The target is ribosome-binding factor A from Candidatus Doudnabacteria.

Target sequence: MSRRTDRVSSLLKQEAGRFLQGMELGAMVTVSKVETSEDLRHAKASITILPSDELTEKMVLAKIAESLYEIQGSINRKLAMKVVPRVAFVVDYSQAYVSRISKLLKQSHEDKDAV

Starting antibody Fv, numbered sequentially along each chain: VH: EVKLEESGGGLVQPGGSMKLSCAASGFDFGDYRMDWVRQSPEKGLEWVAEIRIKSNSYAIHYAESVKGRFTVSRDDSKSSVYLQMNSLRAEDTGIYYCSGHSYEYWGQGTLVTVSA VL: QVVLTQSPGIMSASPGEKVTITCSASSSVLIVYWFQQKPGTSPKLWIYSTSNLASGVPARFRGSGSGTSYSLTISRMEAEDAATYYCQQILEKPHTFGGGTKLEIK

Predicted complex (target, then binder):
Amino acid sequence: MSRRTDRVSSLLKQEAGRFLQGMELGAMVTVSKVETSEDLRHAKASITILPSDELTEKMVLAKIAESLYEIQGSINRKLAMKVVPRVAFVVDYSQAYVSRISKLLKQSHEDKDAV
Amino acid sequence: EVKLEESGGGLVQPGGSMKLSCAASGFDFGDYRMDWVRQSPEKGLEWVAEIRIKSNSYAIHYAESVKGRFTVSRDDSKSSVYLQMNSLRAEDTGIYYCSGHSYEYWGQGTLVTVSA
Amino acid sequence: QVVLTQSPGIMSASPGEKVTITCSASSSVLIVYWFQQKPGTSPKLWIYSTSNLASGVPARFRGSGSGTSYSLTISRMEAEDAATYYCQQILEKPHTFGGGTKLEIK
Repeated sequence: MSRRTDRVSSLLKQEAGRFLQGMELGAMVTVSKVETSEDLRHAKASITILPSDELTEKMVLAKIAESLYEIQGSINRKLAMKVVPRVAFVVDYSQAYVSRISKLLKQSHEDKDAV
Repeated sequence: EVKLEESGGGLVQPGGSMKLSCAASGFDFGDYRMDWVRQSPEKGLEWVAEIRIKSNSYAIHYAESVKGRFTVSRDDSKSSVYLQMNSLRAEDTGIYYCSGHSYEYWGQGTLVTVSA
Repeated sequence: QVVLTQSPGIMSASPGEKVTITCSASSSVLIVYWFQQKPGTSPKLWIYSTSNLASGVPARFRGSGSGTSYSLTISRMEAEDAATYYCQQILEKPHTFGGGTKLEIK
């Protein structure tokens, strides 16, 4: 991986994460990594989904697919590059990462349950 | 088209053992977590165990009430999941279901009765 | 473990009536599943991920909620909707079910 692809991957991770956080996905979704091709034309965004469940995952991916044009447009505007990678989303099945996020989410919701 | 069929239930004395089987067809069995859930009038629906897929190293989890006494296993080549139940107690009485594809599919259940 | 408390335990509704069944969790669960069960049959997945109708479920059903408070609503009760409904959380193991709500037709 070149330094340029690493920088693009980091920017894509930040912008994709921000956009997904604002969507009503019906689950907790986090971008865990982004892998950008050497020619900068394509990127794969790996996401983690809580709870980890096949139907929930399918539902989230369908909602992302329905909004992909808007997601890509937001990324394109924010990165302001001549060539902005076309982003595809896939599920990341890392159990350790999912366990850590579930624990943090319970702490956050317990702090906010007064609302 | 999708079918889950439990078998192996029956009457057993306390302290006894029993092995349940669940045969699956009509979906890509090896790609989905399988769960055992039981139902009784006294406790309602109660999750018993899960067994995950090969890419999750076949990770297994049990309800505390059965841990150490029950063993779940699967054989992807036979599209089957099993529940070995040992040291059975009266409170284990109920209808045992296997469930797959994120609880989308359920078998008909097999009755386990633990009675002196 | 997370305890799910369903309310009411039993209720009756006339045809055409709006029905609401609630599920309260002892801690935040993010989503719930709902199951319908009729006597002598196994549970059927009815609503998944809080608000998504399972295949074949009539559009008069709606699921909603977040955090610790979830509901299943039938906009207009029909006789075939008489059944017991269970909520379930799948965030933490053990996956836990509510005690059920028996819905009867008047």

All structures and effects described here come from computer predictions, and none has been confirmed by experiment.

The first variant combined heavy-chain E104->F + light-chain I31->L, and its predicted effect was negative. E104 had grazed target L55, while I31 had rested against target P51. The variant could not be placed reliably on the target, so it is unclear whether the added aromatic ring or the reshaped aliphatic side chain was responsible. The starting design remained the baseline.

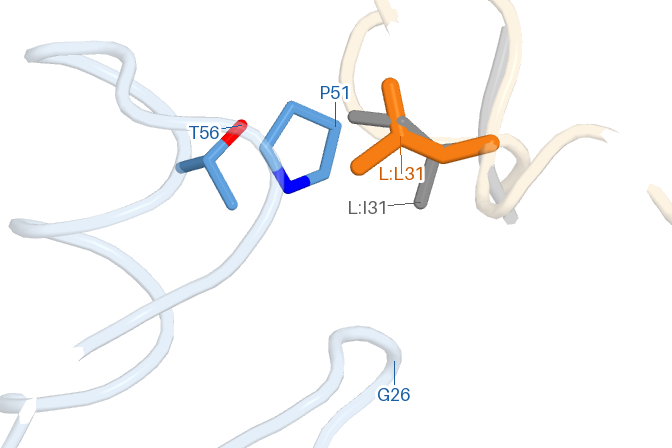
Light-chain I31->L near target G26, P51 and T56, with the old side chain in gray, the new one in orange and target residues in blue. Throughout, dashed lines are the polar contacts of just the one model drawn; the text follows the consensus of the predictions, so the two can differ.

With light-chain L30->N + Y48->H, predicted affinity was essentially unchanged. In CDR-L1, L30 had packed against target L50 and P51, whereas the polar asparagine only brushed these and G26 and M28. Histidine preserved the framework contact between Y48 and target L55, and light-chain Y33 now reached L55 too, perhaps offsetting the looser packing. Neither replacement was kept.

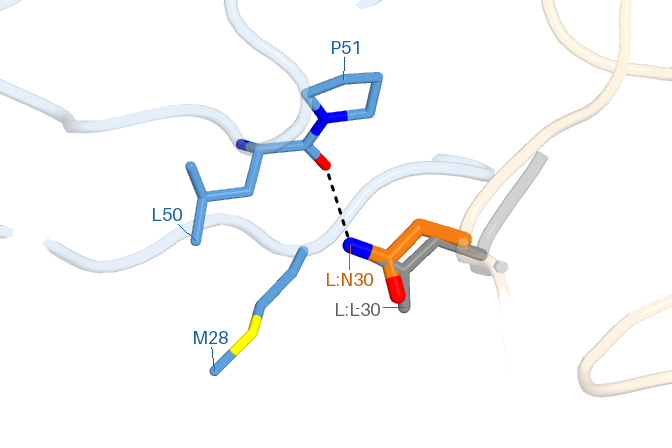
Light-chain L30->N beside target M28, L50 and P51.

Light-chain L30->F + I90->V was predicted to bind more weakly. Both original residues lay against target P51, with I90 of CDR-L3 also meeting D53. Enlarging one side chain while shortening the other may have spoiled the fit around the proline, though no dependable pose emerged to show this.

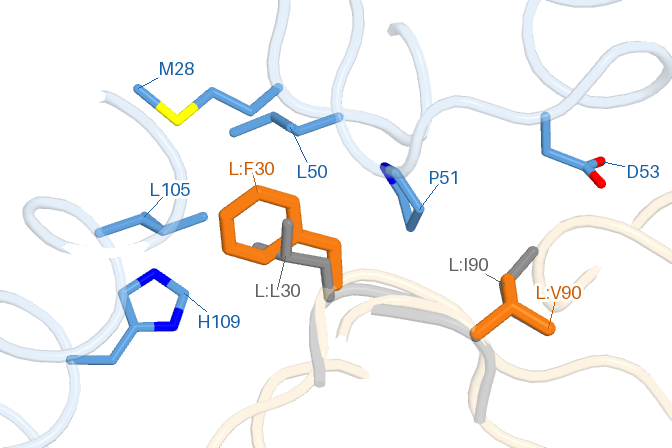
Light-chain L30->F + I90->V with target M28, L50, P51, D53, L105 and H109.

Predicted affinity increased with light-chain E92->Y + K93->Y. Neither charged CDR-L3 residue had held a steady target contact. Y92 now packed against L105 on a target helix, as did light-chain L91, and heavy-chain R52 gained a hydrogen bond to the backbone of target S52. Light-chain Y93 made no lasting contact. Covering an exposed leucine plausibly helped, and the pair entered the baseline.

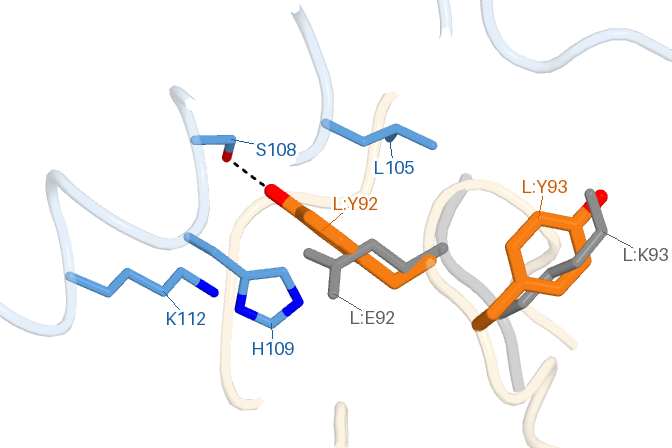
Light-chain E92->Y + K93->Y near target L105, S108, H109 and K112.

Heavy-chain R52->K + light-chain S49->G had a strongly negative predicted effect. R52 in CDR-H2 had hydrogen-bonded to the side chain and backbone of target S52, and S49 in CDR-L2 to target T56. Lysine keeps the charge but lacks arginine's broad array of donors, and glycine has no hydroxyl. Either loss could matter, but the modelled complex was too uncertain to inspect.

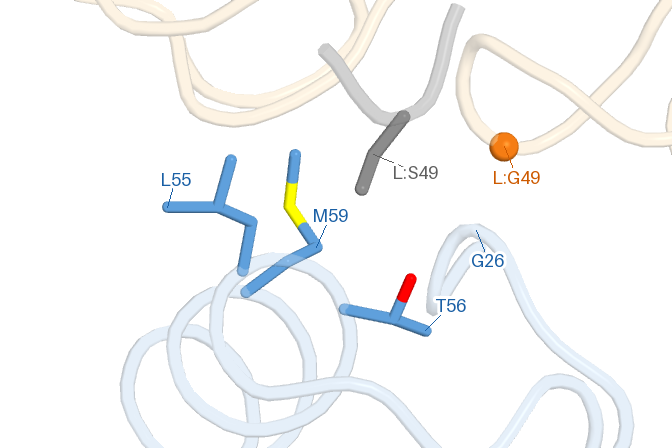
Light-chain S49->G among target G26, L55, T56 and M59.

For light-chain S27->G + V29->G, predicted affinity fell sharply, and no trustworthy pose was found. S27 had touched target K112 and V29 had no stable target contact, which hardly explains so large a drop. The glycines may instead have loosened CDR-L1, which presents L30 and I31 to the target.

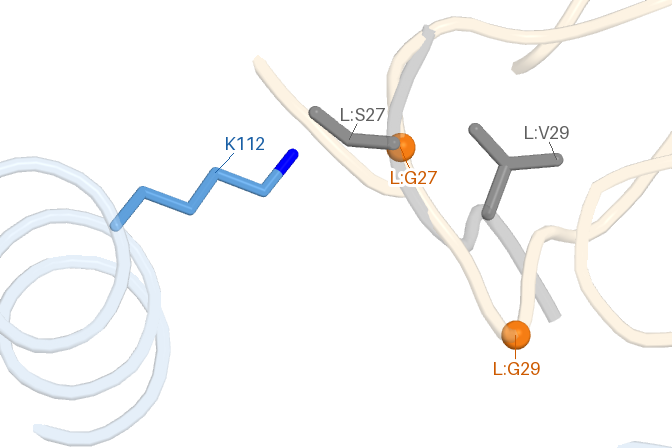
Light-chain S27->G + V29->G with target K112.

The variant light-chain L30->V + I90->D was predicted to bind much more weakly. Valine shortened the side chain that had met target L50, while aspartate put a negative charge where I90 had packed against target P51 and the acidic D53. Charge repulsion is a reasonable guess, although there was no reliable structure to check it against.

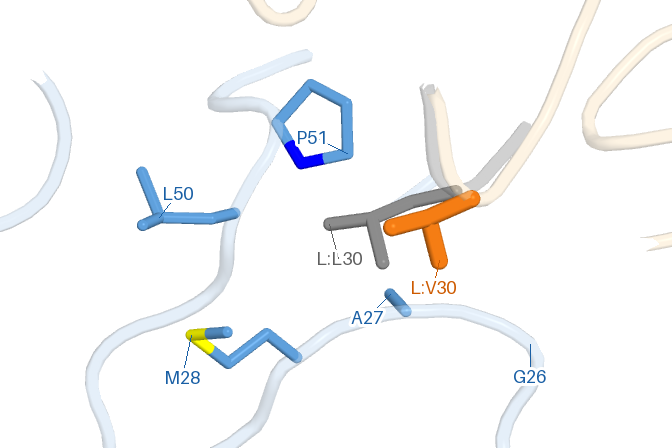
Light-chain L30->V near target G26, A27, M28, L50 and P51.

Heavy-chain S102->G + light-chain L91->I lowered predicted affinity steeply. S102 in CDR-H3 had hydrogen-bonded to target D53 and E54 and to the backbone of E54 and L55, while also packing on L55. L91 had touched target P51 and L105. The binder's placement became uncertain, possibly because glycine removed a well-connected hydroxyl, though the altered branching at 91 may have contributed.

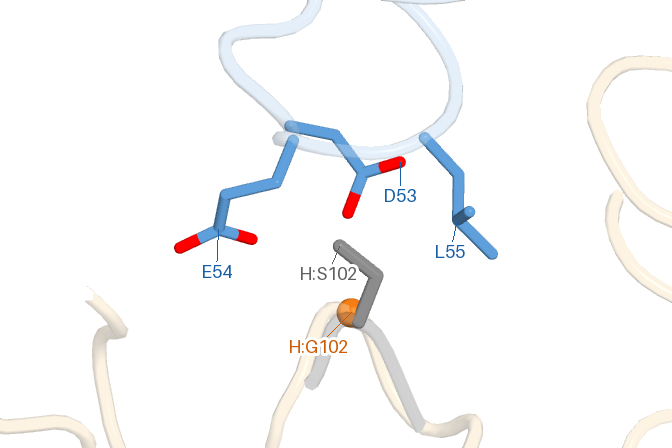
Heavy-chain S102->G beside target D53, E54 and L55.

The predicted effect of heavy-chain R33->L + light-chain Y48->S was strongly negative. R33 in CDR-H1 had formed salt bridges with target D53 and E54, which leucine cannot make. Serine also offers far less surface than the ring that had covered target L55. No convincing pose remained, and the two losses could not be separated.

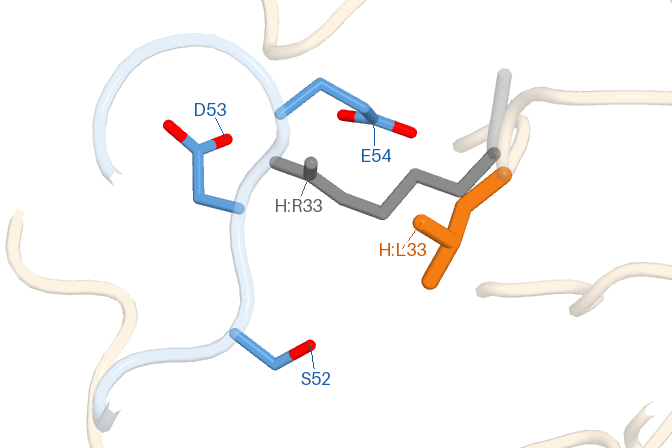
Heavy-chain R33->L facing target S52, D53 and E54.

Light-chain L30->I + I31->N was predicted to bind more tightly. In a shifted pose, I30 packed against target A27, M28, L50 and P51, where leucine had been touching only L50. N31 gave up the isoleucine's contact with target T56 but stayed against P51 and hydrogen-bonded to the backbone of G26. A hydrophobic side chain beside a polar one appeared to suit this mix of nonpolar surface and exposed backbone. This variant became the baseline.

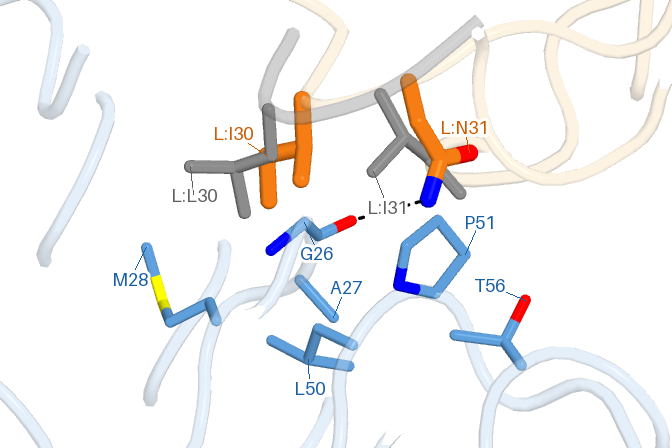
Light-chain L30->I + I31->N with target G26, A27, M28, L50, P51 and T56.

Heavy-chain R33->N + N56->R brought a large decrease in predicted affinity. In CDR-H2, R56 traded asparagine's hydrogen bond to the backbone of target Y93 for packing on that residue, a salt bridge with E57 and a hydrogen bond to the S52 backbone. However, N33 retained none of arginine's contacts with target D53 and E54. As the pose moved, heavy-chain Y32 and E104 also let go of target E54 and L55, respectively. These losses seemed to outweigh the gains.

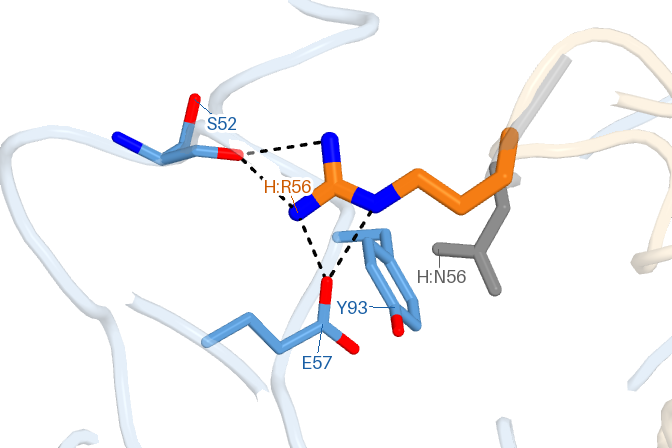
Heavy-chain N56->R near target S52, E57 and Y93.

Heavy-chain N56->R + light-chain I90->S left predicted affinity about level. R56 again engaged target S52, E57 and Y93, but the small S90 scarcely reached target P51 and lost D53. The pose shifted, costing heavy-chain R33 its salt bridges and Y32 its contact with target E54, while heavy-chain H101 and S102 gained contacts with the target's acidic D53–E54 pair. Gains and losses may have cancelled, and the baseline stood.

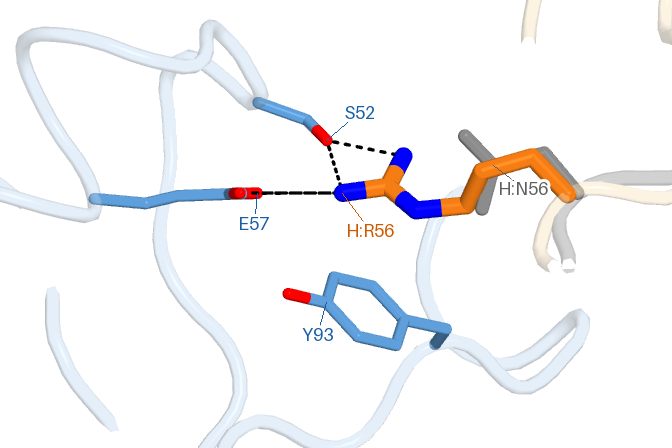
Heavy-chain N56->R alongside target S52, E57 and Y93.

With heavy-chain S102->N + light-chain S28->Y, the binder was predicted to bind far more weakly and had no well-defined pose. S28 had made no steady target contact, whereas S102 sat within the hydrogen-bond network at target D53, E54 and L55. Together with the glycine result, this suggested a need for serine's particular size and hydroxyl, though neither replacement at 102 was tested alone.

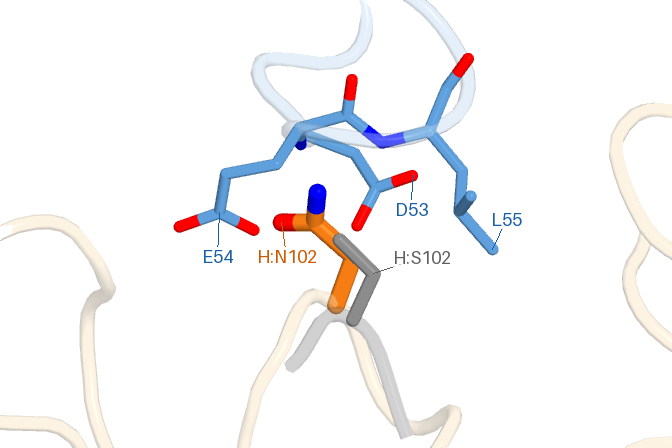
Heavy-chain S102->N next to target D53, E54 and L55.

Predicted affinity dropped heavily for light-chain I90->N + Y92->H. Y92 had no consistent target contact in this baseline, but I90 still packed against target P51 and D53. Asparagine may have fitted that spot poorly. Polarity alone is an incomplete explanation, since serine had been tolerated alongside heavy-chain R56, and the pose was too uncertain to say more.

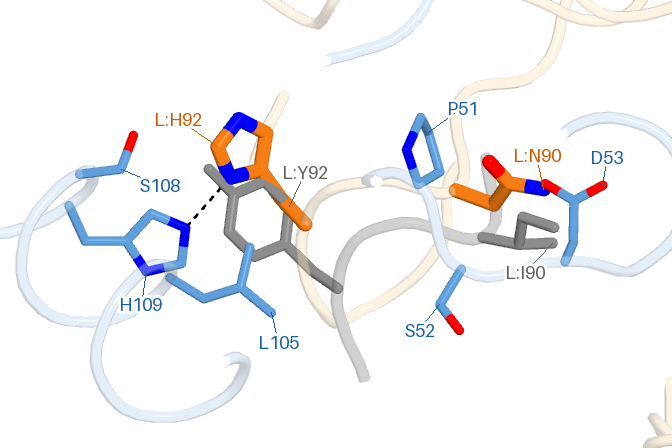
Light-chain I90->N + Y92->H with target P51, S52, D53, L105, S108 and H109.

Heavy-chain S55->P + N56->R had a positive predicted effect. S55 had only skimmed target Y93 and S94. Now P55 and R56 both packed against Y93, and R56 formed a salt bridge with target E57 in place of asparagine's bond to the Y93 backbone. As the pose shifted, heavy-chain R33 exchanged its salt bridges for a hydrogen bond to the target S52 backbone. Heavy-chain R52 gave up its own bond to that backbone and paired with target E54, which heavy-chain I53 also touched. Proline may have steadied the loop in a shape that suited R56, and both replacements joined the baseline.

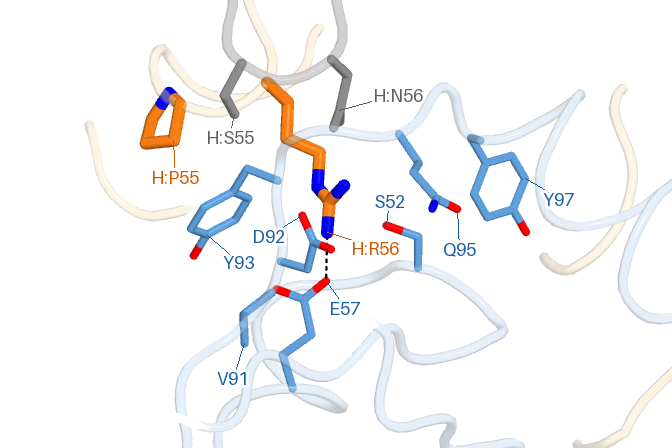
Heavy-chain S55->P + N56->R near target S52, E57, V91, D92, Y93, Q95 and Y97.

A much lower affinity was predicted for heavy-chain S102->P + light-chain S49->K. S102 had hydrogen-bonded to target D53 and the L55 backbone, and S49 to target T56. Proline has neither a hydroxyl nor a backbone NH, and lysine may be too long for serine's place. With no credible pose, both explanations remained tentative.

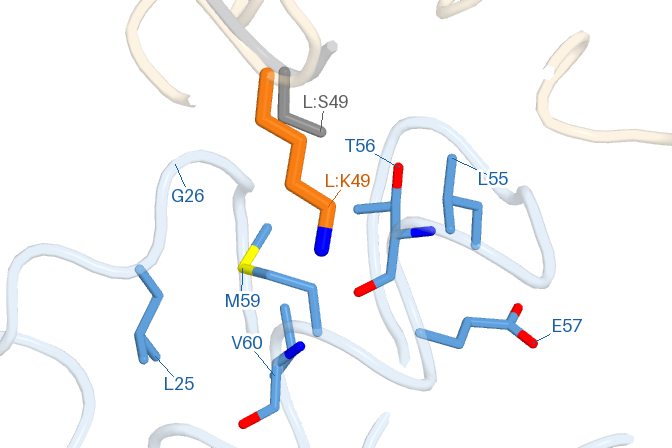
Light-chain S49->K among target L25, G26, L55, T56, E57, M59 and V60.

Heavy-chain R33->N + H101->Y decreased predicted affinity. R33 had hydrogen-bonded to the target S52 backbone and, through its own backbone, to E54, while H101 had lightly touched target L55. The binder adopted a different pose in which neither new residue held a steady contact. The baseline was retained.

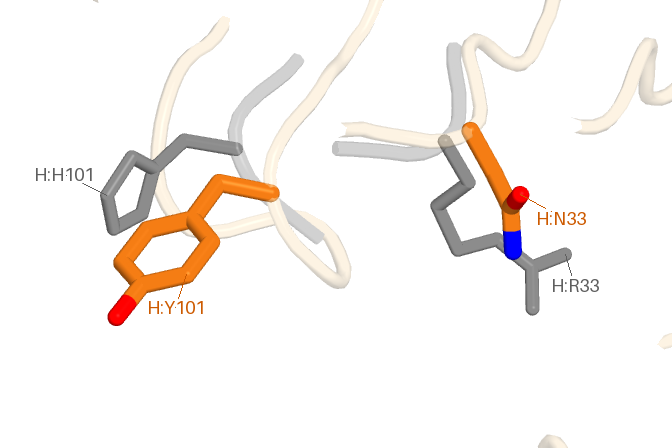
Heavy-chain R33->N + H101->Y, with no target residue close enough to be drawn.

The best design overall carried heavy-chain S55->P + N56->R and light-chain L30->I + I31->N + E92->Y + K93->Y. It was predicted to bind much more tightly than the starting design, with moderate confidence in the modelled interface.

Final sequence: VH: EVKLEESGGGLVQPGGSMKLSCAASGFDFGDYRMDWVRQSPEKGLEWVAEIRIKPRSYAIHYAESVKGRFTVSRDDSKSSVYLQMNSLRAEDTGIYYCSGHSYEYWGQGTLVTVSA VL: QVVLTQSPGIMSASPGEKVTITCSASSSVINVYWFQQKPGTSPKLWIYSTSNLASGVPARFRGSGSGTSYSLTISRMEAEDAATYYCQQILYYPHTFGGGTKLEIK

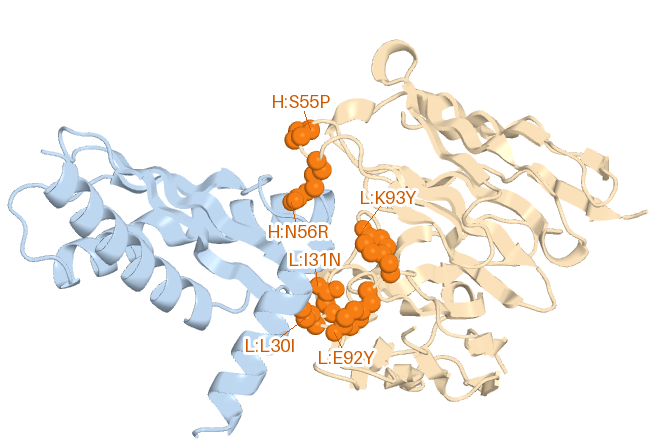
The whole final complex, with the target in pale blue, the binder in pale orange and side chains that differ from the start as orange spheres.

Taken together, the predictions favored a binder centered on the target's L50–E57 stretch. Its polar residues were best met by hydrogen-bond donors and positive charge: heavy-chain R33 and R52 at target S52 and E54, heavy-chain R56 at E57, and heavy-chain S102 with light-chain Y33 and S49 at D53 and T56. The arginines could swap partners, so their presence seemed to matter more than any one salt bridge.

Around this center, the predictions favored hydrophobic and aromatic packing. Light-chain I30, I90 and L91 surrounded target P51, with N31 bonding to the nearby G26 backbone, and light-chain Y48 covered target L55 and M59. Light-chain L91, Y92 and Y93 lay along the target helix bearing Y97, I101 and L105, while heavy-chain P55 and R56 rested on target Y93.

The predictions disfavored variants that replaced heavy-chain R33, R52 or S102 or light-chain S49, put glycines into CDR-L1, or placed aspartate or asparagine at light-chain position 90. Because every replacement was made as part of a pair, these preferences are inferences rather than isolated effects.